Researcher: The target is Tetratricopeptide TPR_2 from Methanomicrobiales: MFWREIELNPEEPAIWDNLGDCYEMIGESEKAIEAYFRSIELGLEDPEVYMRLADLLISQGDYEESLELFDLIITMTPDDAEVWKVRADILYELSRYSEALESVNTG

The starting nanobody, numbered sequentially, is: QVQLVESGGGSVQAGGSLRLSCAASGNLSSFKIMGWFRQGPGKEREGVASILRSRDFTYYTDSVKGRFTISQDNAKNTIYLQMNSLKPEDTAMYFCAGSKRLNFPLRAPEAYSYWGRGTQVTVSS

The predicted pose of the binder on its target:
Amino acid sequence: MFWREIELNPEEPAIWDNLGDCYEMIGESEKAIEAYFRSIELGLEDPEVYMRLADLLISQGDYEESLELFDLIITMTPDDAEVWKVRADILYELSRYSEALESVNTG
Amino acid sequence: QVQLVESGGGSVQAGGSLRLSCAASGNLSSFKIMGWFRQGPGKEREGVASILRSRDFTYYTDSVKGRFTISQDNAKNTIYLQMNSLKPEDTAMYFCAGSKRLNFPLRAPEAYSYWGRGTQVTVSS
Repeated sequence: MFWREIELNPEEPAIWDNLGDCYEMIGESEKAIEAYFRSIELGLEDPEVYMRLADLLISQGDYEESLELFDLIITMTPDDAEVWKVRADILYELSRYSEALESVNTG
Repeated sequence: QVQLVESGGGSVQAGGSLRLSCAASGNLSSFKIMGWFRQGPGKEREGVASILRSRDFTYYTDSVKGRFTISQDNAKNTIYLQMNSLKPEDTAMYFCAGSKRLNFPLRAPEAYSYWGRGTQVTVSS
């Protein structure tokens, strides 16, 4: 499905979140990424959407961008130890070991 | 110190076109998001067009969709705003903005820490 003409209500963040899920299900990762970013831009402040986007970026090897999203997720759920642990794993993958240790210790 | 410098503003008749440029001084490869804002007479500053630079994703306010195009030249750390089919309602001071961190929403001025001084666009009927 290709659809700028799925000009539903493009101001509704949930529509773009659902579209992202659909694209992910059919393996269209780049389109899923775009749809999730659109949902977030339109005002969806659901940490689960940020997490899905970040996980998708990790699966594509985009660790630096995923790390930026985790920094945003942390502002929403600062007490979630799993978020801090995943952040550390990303930092380790980027060879930023001191920051990875700090992230584990903070979480 | 990083500075954003707008150019390309001016006066034009309704229906005309202008192209704004925003050049960034210094080492600007670190801007994650950039955008154009405008403030008309007696109005609040509003987002016009923005870009997530890593993905070339663009966002537009409804009143400019189909008429304005934001684009970037990463080698020059420059963004552009091509403004076509200009209307008197587009008259405003136009500002370039940037952030070195990823912030949302891109249309919100609060997402940005770096601002140019602005360039005036005047559209006469």

Modeller: All structures and binding effects here are computed predictions, not laboratory measurements.

Researcher: The first step puts lysine in place of Ser54 and tyrosine in place of Arg55 in the binder's CDR2. Serine hydrogen-bonds to target Glu65; arginine touches target Ile33 and Phe37 and pairs with Asp62 and Glu65.

Modeller: This is predicted to boost binding and becomes the incumbent. Lys54 takes over both salt bridges, while Tyr55 lies against target Phe37, Leu57 and Glu65 and hydrogen-bonds to Asp62. Dividing charge and packing between two residues probably suits this partly acidic, partly nonpolar patch.

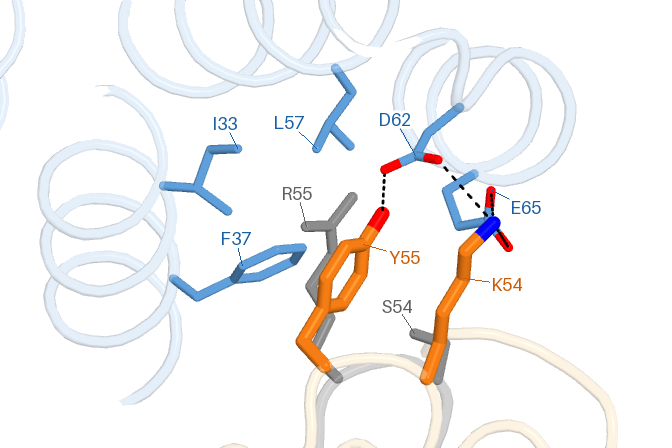
Lys54 and Tyr55 near target Phe37, Asp62 and Glu65, with old side chains gray, new ones orange and target residues blue. Here and below, any dashes link polar atoms that lie close in one sampled model; a bond that most other predictions lack is treated as absent in the text.

Researcher: What about tyrosine in place of Pro105 and isoleucine in place of Leu106, in CDR3? Both originals touch target Glu41.

Modeller: Predicted binding diminishes sharply. Tyr105 finds no stable partner, and binder positions 106 and 107 lose their backbone hydrogen bonds to Glu41, suggesting a shifted loop.

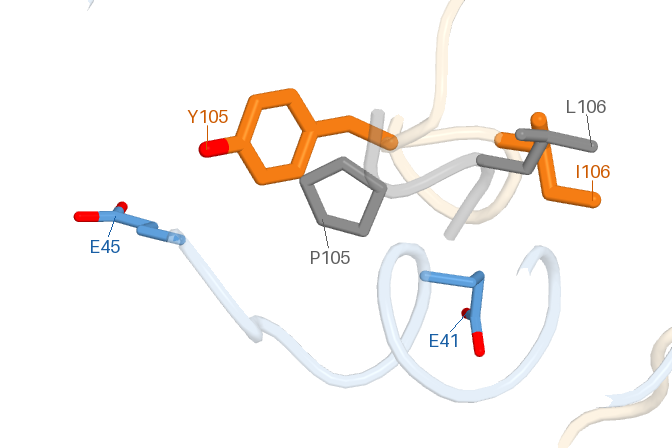
Tyr105 and Ile106 with target Glu41 and Glu45.

Researcher: And leucine in place of Phe57, with lysine in place of Tyr59? Phenylalanine contacts target Ile33, Glu34 and Phe37; tyrosine contacts Arg38 and Glu41.

Modeller: The pair is predicted to diminish binding greatly, leaving no reliable placement. Two rings disappear, and lysine may be repelled by target Arg38.

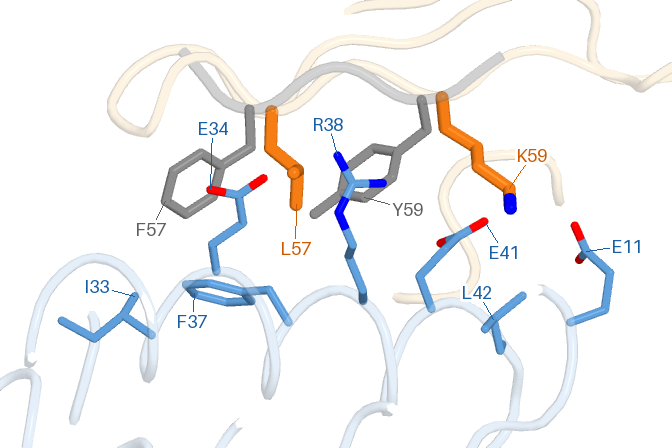
Leu57 and Lys59 with target Phe37, Arg38 and Glu41.

Researcher: Next come arginine in place of Tyr55, glycine in place of Asp56, aspartate in place of Phe57 and leucine in place of Arg107. Asp56 has no regular partner, both rings touch target Phe37, and Arg107 pairs with Glu41.

Modeller: Modelled binding diminishes steeply, and the docking is uncertain. Aspartate beside target Glu34 could be unfavorable, though it is only one of four changes.

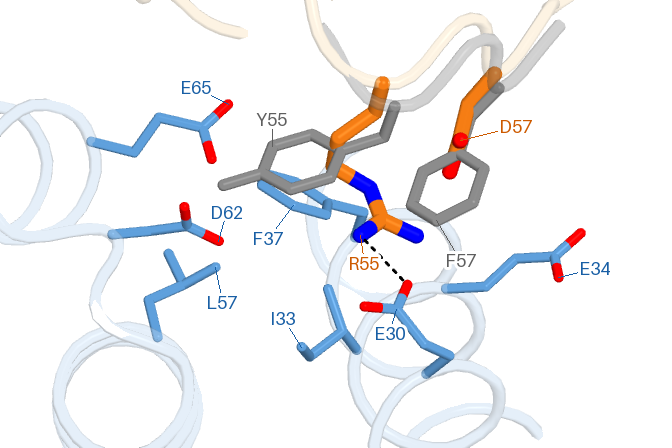
Arg55 and Asp57 with target Glu34, Phe37 and Glu65.

Researcher: Consider arginine in place of Lys54, tryptophan in place of Tyr59, lysine in place of Leu102 and asparagine in place of Pro105. Lys54 pairs with target Asp62 and Glu65, Leu102 touches Glu68, and the others touch Glu41.

Modeller: These are predicted to diminish binding severely. Without a trustworthy pose, the cause stays unclear.

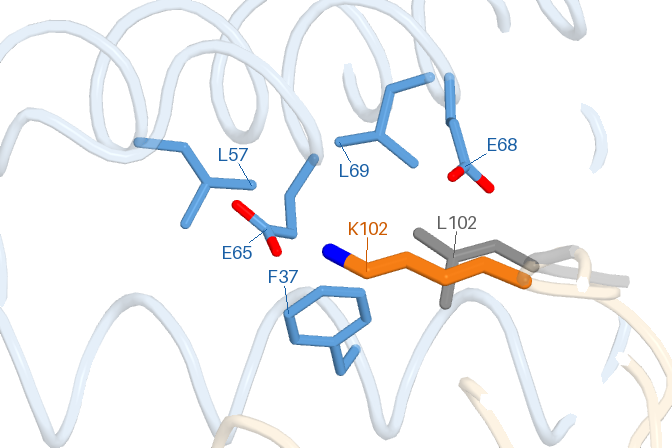
Lys102, overlaid on the earlier pose, with target Glu65, Glu68 and Leu69.

Researcher: What of aspartate in place of both Leu52 and Pro105, which rest on target Phe37 and Glu41 respectively?

Modeller: Predicted binding diminishes drastically, with no settled arrangement. Carboxylates plausibly suit neither a nonpolar ring nor another acid.

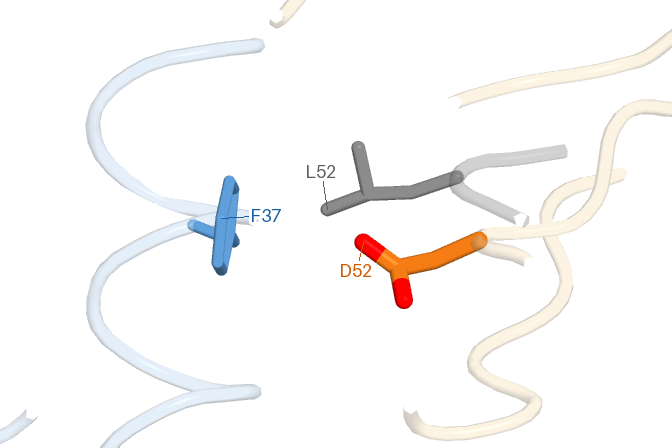
Asp52 with target Phe37.

Researcher: Now tryptophan in place of Tyr55 and leucine in place of Phe104? Tyrosine hydrogen-bonds to target Asp62; phenylalanine sits against Phe37, Ile40 and Leu72.

Modeller: Binding is predicted to stay about level, so the incumbent remains. Trp55 loses Asp62 but keeps its other partners, while Leu104 adds target Tyr50 and Leu69. Both sites seem to accept other sizeable hydrophobic groups.

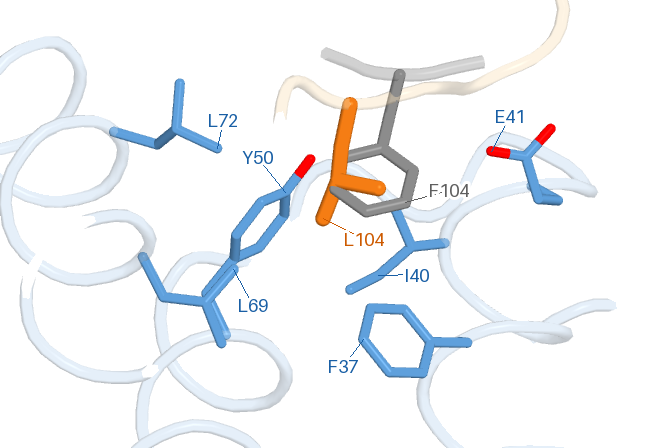
Leu104 among target Phe37, Ile40, Tyr50, Leu69 and Leu72.

Researcher: How about leucine in place of Tyr55, which covers target Phe37 and Leu57, and lysine in place of Arg107, Glu41's partner?

Modeller: Together they are predicted to diminish binding heavily, and no convincing complex forms. Since lysine keeps the charge, the missing ring is the likelier cause.

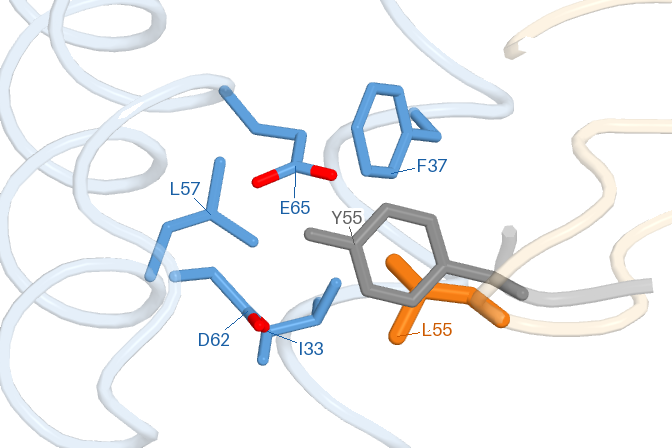
Leu55 with target Phe37, Leu57 and Glu65.

Researcher: Take phenylalanine in place of Leu102 and isoleucine in place of Leu106, whose backbones hydrogen-bond to target Glu68 and Glu41 respectively.

Modeller: Predicted binding is essentially unchanged, and neither is kept. Both bonds survive. Phe102 adds target Phe37, Glu65 and Leu69, but binder Lys32 loses its Glu68 salt bridge. Isoleucine's tolerance here points to Tyr105 as the second step's problem.

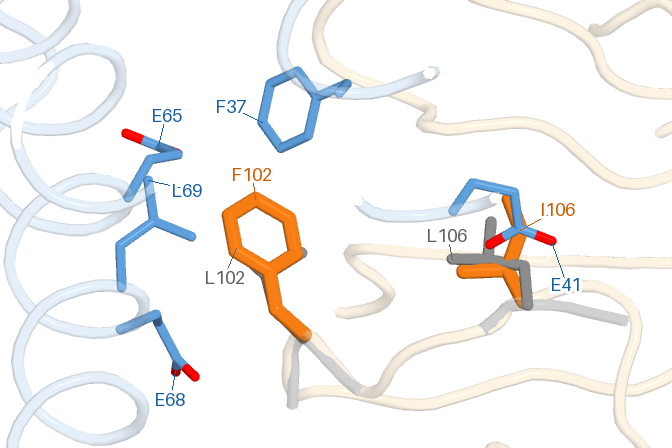
Phe102 and Ile106 with target Phe37, Glu41 and Glu68.

Researcher: And serine in place of Lys54, with lysine in place of Tyr55? Both originals engage target Asp62 and Glu65.

Modeller: This is predicted to diminish binding greatly, with no dependable pose. Moving the charge along one position apparently cannot replace the ring's packing.

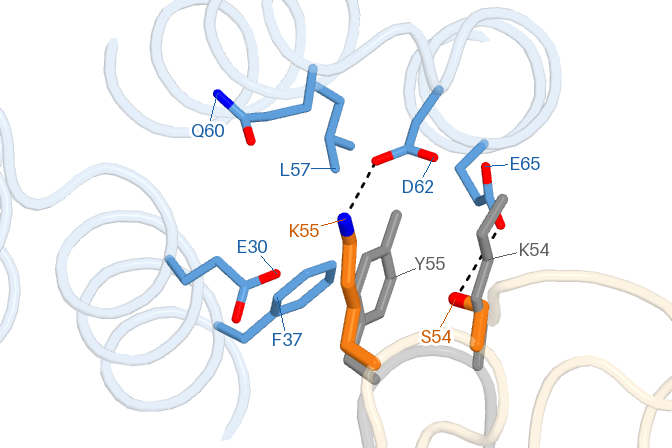
Ser54 and Lys55 with target Phe37, Asp62 and Glu65.

Researcher: Next are glutamine in place of Lys32, phenylalanine in place of Leu52, aspartate in place of Tyr59 and arginine in place of Phe104. Lys32, in CDR1, pairs with target Glu65 and Glu68, Tyr59 touches Arg38 and Glu41, and the others touch Phe37.

Modeller: Computed binding diminishes steeply, and placement is unresolved. Arginine in a nonpolar site is one of several possible causes.

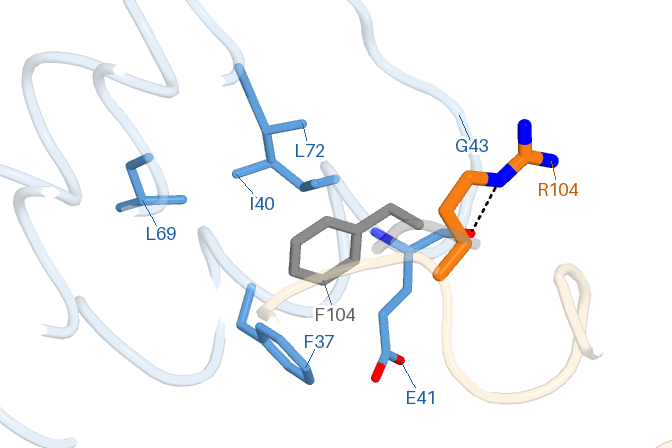
Arg104 with target Phe37, Ile40 and Leu72.

Researcher: What about lysine in place of Tyr55, histidine in place of Tyr59, and glycine in place of both Phe104 and Pro105? Tyr55 and Phe104 touch target Phe37, the others Glu41.

Modeller: The set is predicted to diminish binding severely, without a credible pose. The glycines remove packing and probably loosen CDR3.

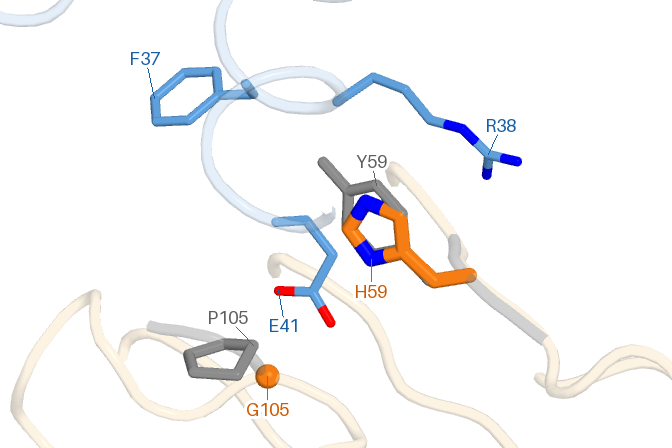
His59 and Gly105, overlaid on the earlier pose, with target Phe37, Arg38 and Glu41.

Researcher: Then aspartate in place of Tyr55 and histidine in place of Phe104, both neighbors of target Phe37?

Modeller: Predicted binding diminishes sharply, and the docking is doubtful. Aspartate would face target Asp62 and Glu65, while histidine may be too polar for Ile40 and Leu72.

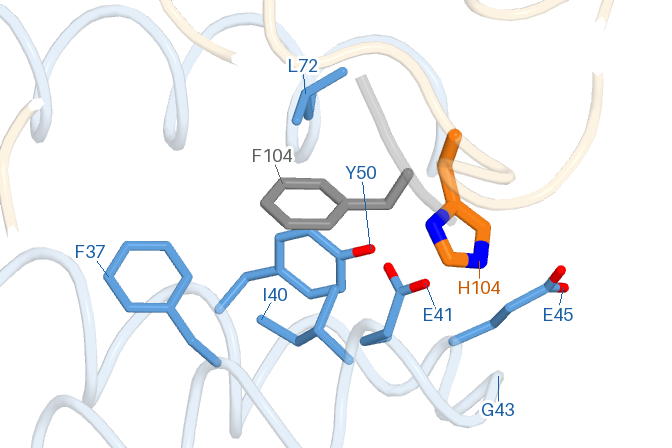
His104, overlaid on the earlier pose, with target Phe37, Ile40 and Leu72.

Researcher: Consider isoleucine in place of Phe57, which touches target Ile33, Glu34 and Phe37, and leucine in place of Arg107, which pairs with Glu41.

Modeller: Little change in binding is predicted, and the incumbent stands. Ile57 retains Glu34 and Phe37, and Leu107 keeps the backbone bond to Glu41. Neither that ring nor that salt bridge looks essential.

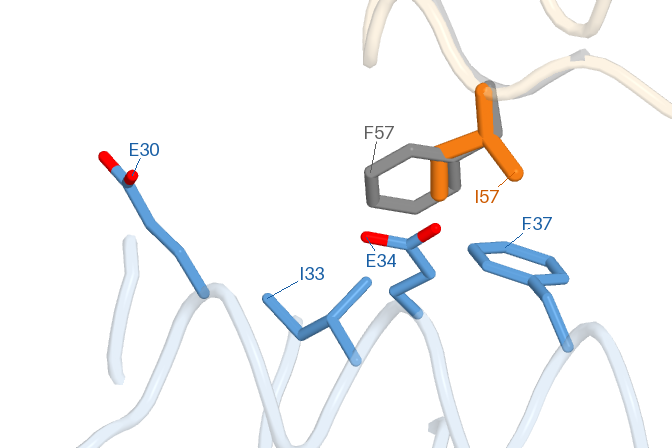
Ile57 with target Ile33, Glu34 and Phe37.

Researcher: And tyrosine in place of Phe57, beside target Ile33, Glu34 and Phe37, with lysine in place of Pro105, beside Glu41?

Modeller: They are predicted to diminish binding greatly. Tyr57 now touches target Phe37 and Arg38, and Lys105 has no lasting partner. Both backbone bonds to Glu41 vanish again, suggesting proline shapes the loop.

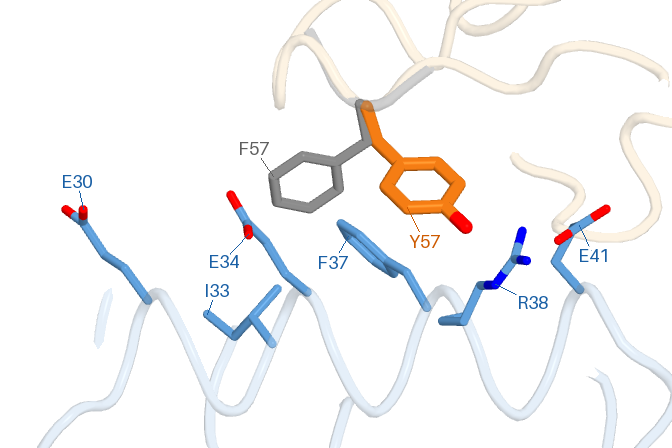
Tyr57 with target Glu34, Phe37 and Arg38.

Researcher: Now leucine in place of Tyr55, tyrosine in place of Phe57, asparagine in place of Phe104 and isoleucine in place of Pro105? The three rings touch target Phe37, and proline touches Glu41.

Modeller: Modelled binding diminishes drastically, with no clear pose. Losing nonpolar cover and proline's rigidity could both contribute.

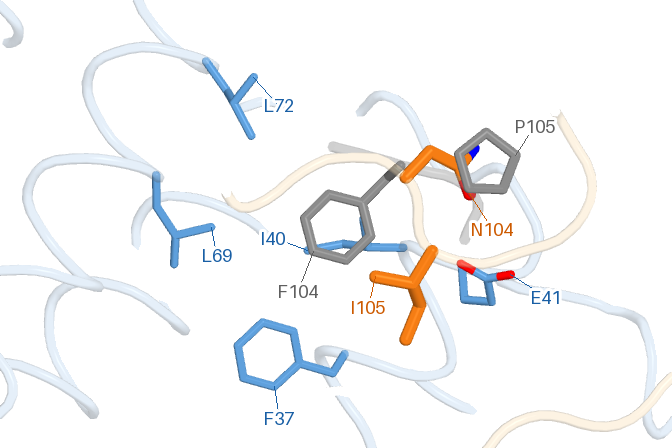
Asn104 and Ile105, overlaid on the earlier pose, with target Phe37, Ile40 and Glu41.

Researcher: What of histidine in place of Phe57, against target Ile33, Glu34 and Phe37, and methionine in place of Leu106, against Glu41?

Modeller: The pair is predicted to boost binding and becomes the incumbent. His57 keeps Ile33 and Glu34, and Met106 preserves the Glu41 contacts. Histidine may suit the acidic neighbor, but the contacts don't explain the gain.

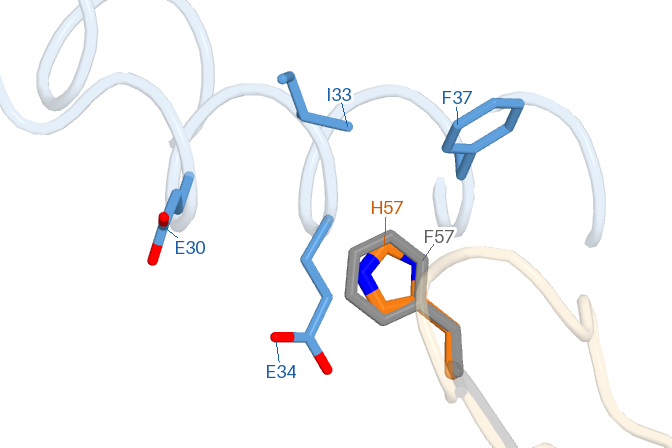
His57 with target Ile33, Glu34 and Phe37.

Researcher: How about histidine in place of both Lys32 and Tyr55? Lysine pairs with target Glu65 and Glu68; tyrosine hydrogen-bonds to Asp62.

Modeller: Predicted binding diminishes steeply. His32 only grazes those glutamates, His55 packs without the hydrogen bond, and binder Lys54 loses its Glu65 salt bridge. Mostly neutral histidine probably serves this acidic patch poorly.

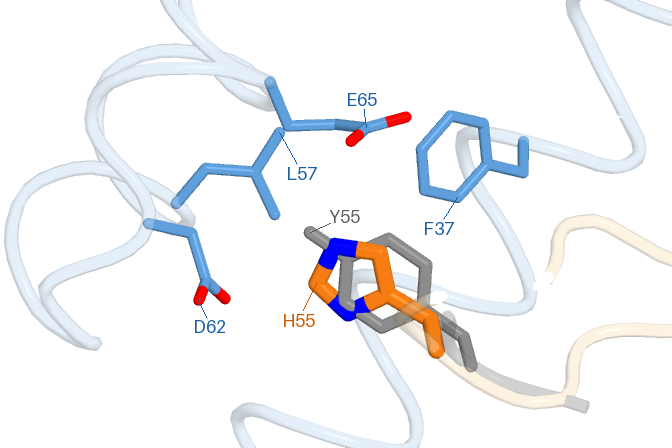
His55 with target Phe37, Leu57, Asp62 and Glu65.

Researcher: Take isoleucine in place of both Arg53 and His57, phenylalanine in place of Tyr59 and histidine in place of Arg101. Arg53 has no steady partner, His57 touches target Ile33 and Glu34, Tyr59 touches Arg38 and Glu41, and Arg101 skims Glu68.

Modeller: This is predicted to boost binding, and all four carry forward. Ile53 stays unengaged and Ile57 touches only Glu34. Phe59 adds target Phe37, and His101 hydrogen-bonds to Glu68, which binder Lys32 releases. These new contacts may help, though none is tested alone.

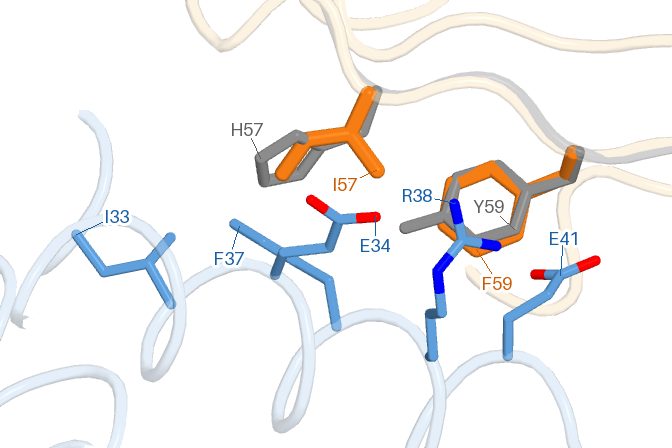
Ile57 and Phe59 with target Glu34, Phe37, Arg38 and Glu41.

Researcher: Which design is best overall?

Modeller: That one, combining steps one, seventeen and nineteen, with predicted binding far above the start: QVQLVESGGGSVQAGGSLRLSCAASGNLSSFKIMGWFRQGPGKEREGVASILIKYDITFYTDSVKGRFTISQDNAKNTIYLQMNSLKPEDTAMYFCAGSKHLNFPMRAPEAYSYWGRGTQVTVSS

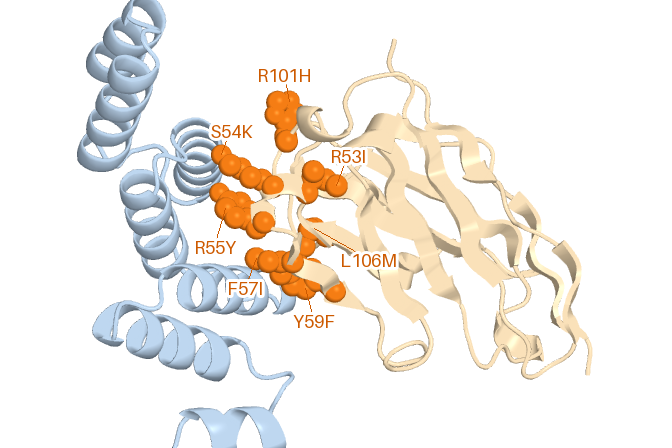
The final complex, target pale blue and binder pale orange, with side chains differing from the start as orange spheres.

Researcher: What does this target want?

Modeller: The predictions favor nonpolar cover around target Phe37, from binder Leu52, large aromatics at 55 and 59, and phenylalanine or leucine at 104. They favor binder lysines at 32 and 54 facing the acidic patch around target Glu65, with His101 and Leu102 engaging Glu68. Binder Pro105 seems to position the backbone of 106 and 107 for target Glu41, while side chains at 57, 106 and 107 have more latitude.

Combinations that replace Pro105, make 104 polar or add aspartate at the interface all fare poorly and look best avoided. Since substitutions always come in groups, each single-position preference remains an inference.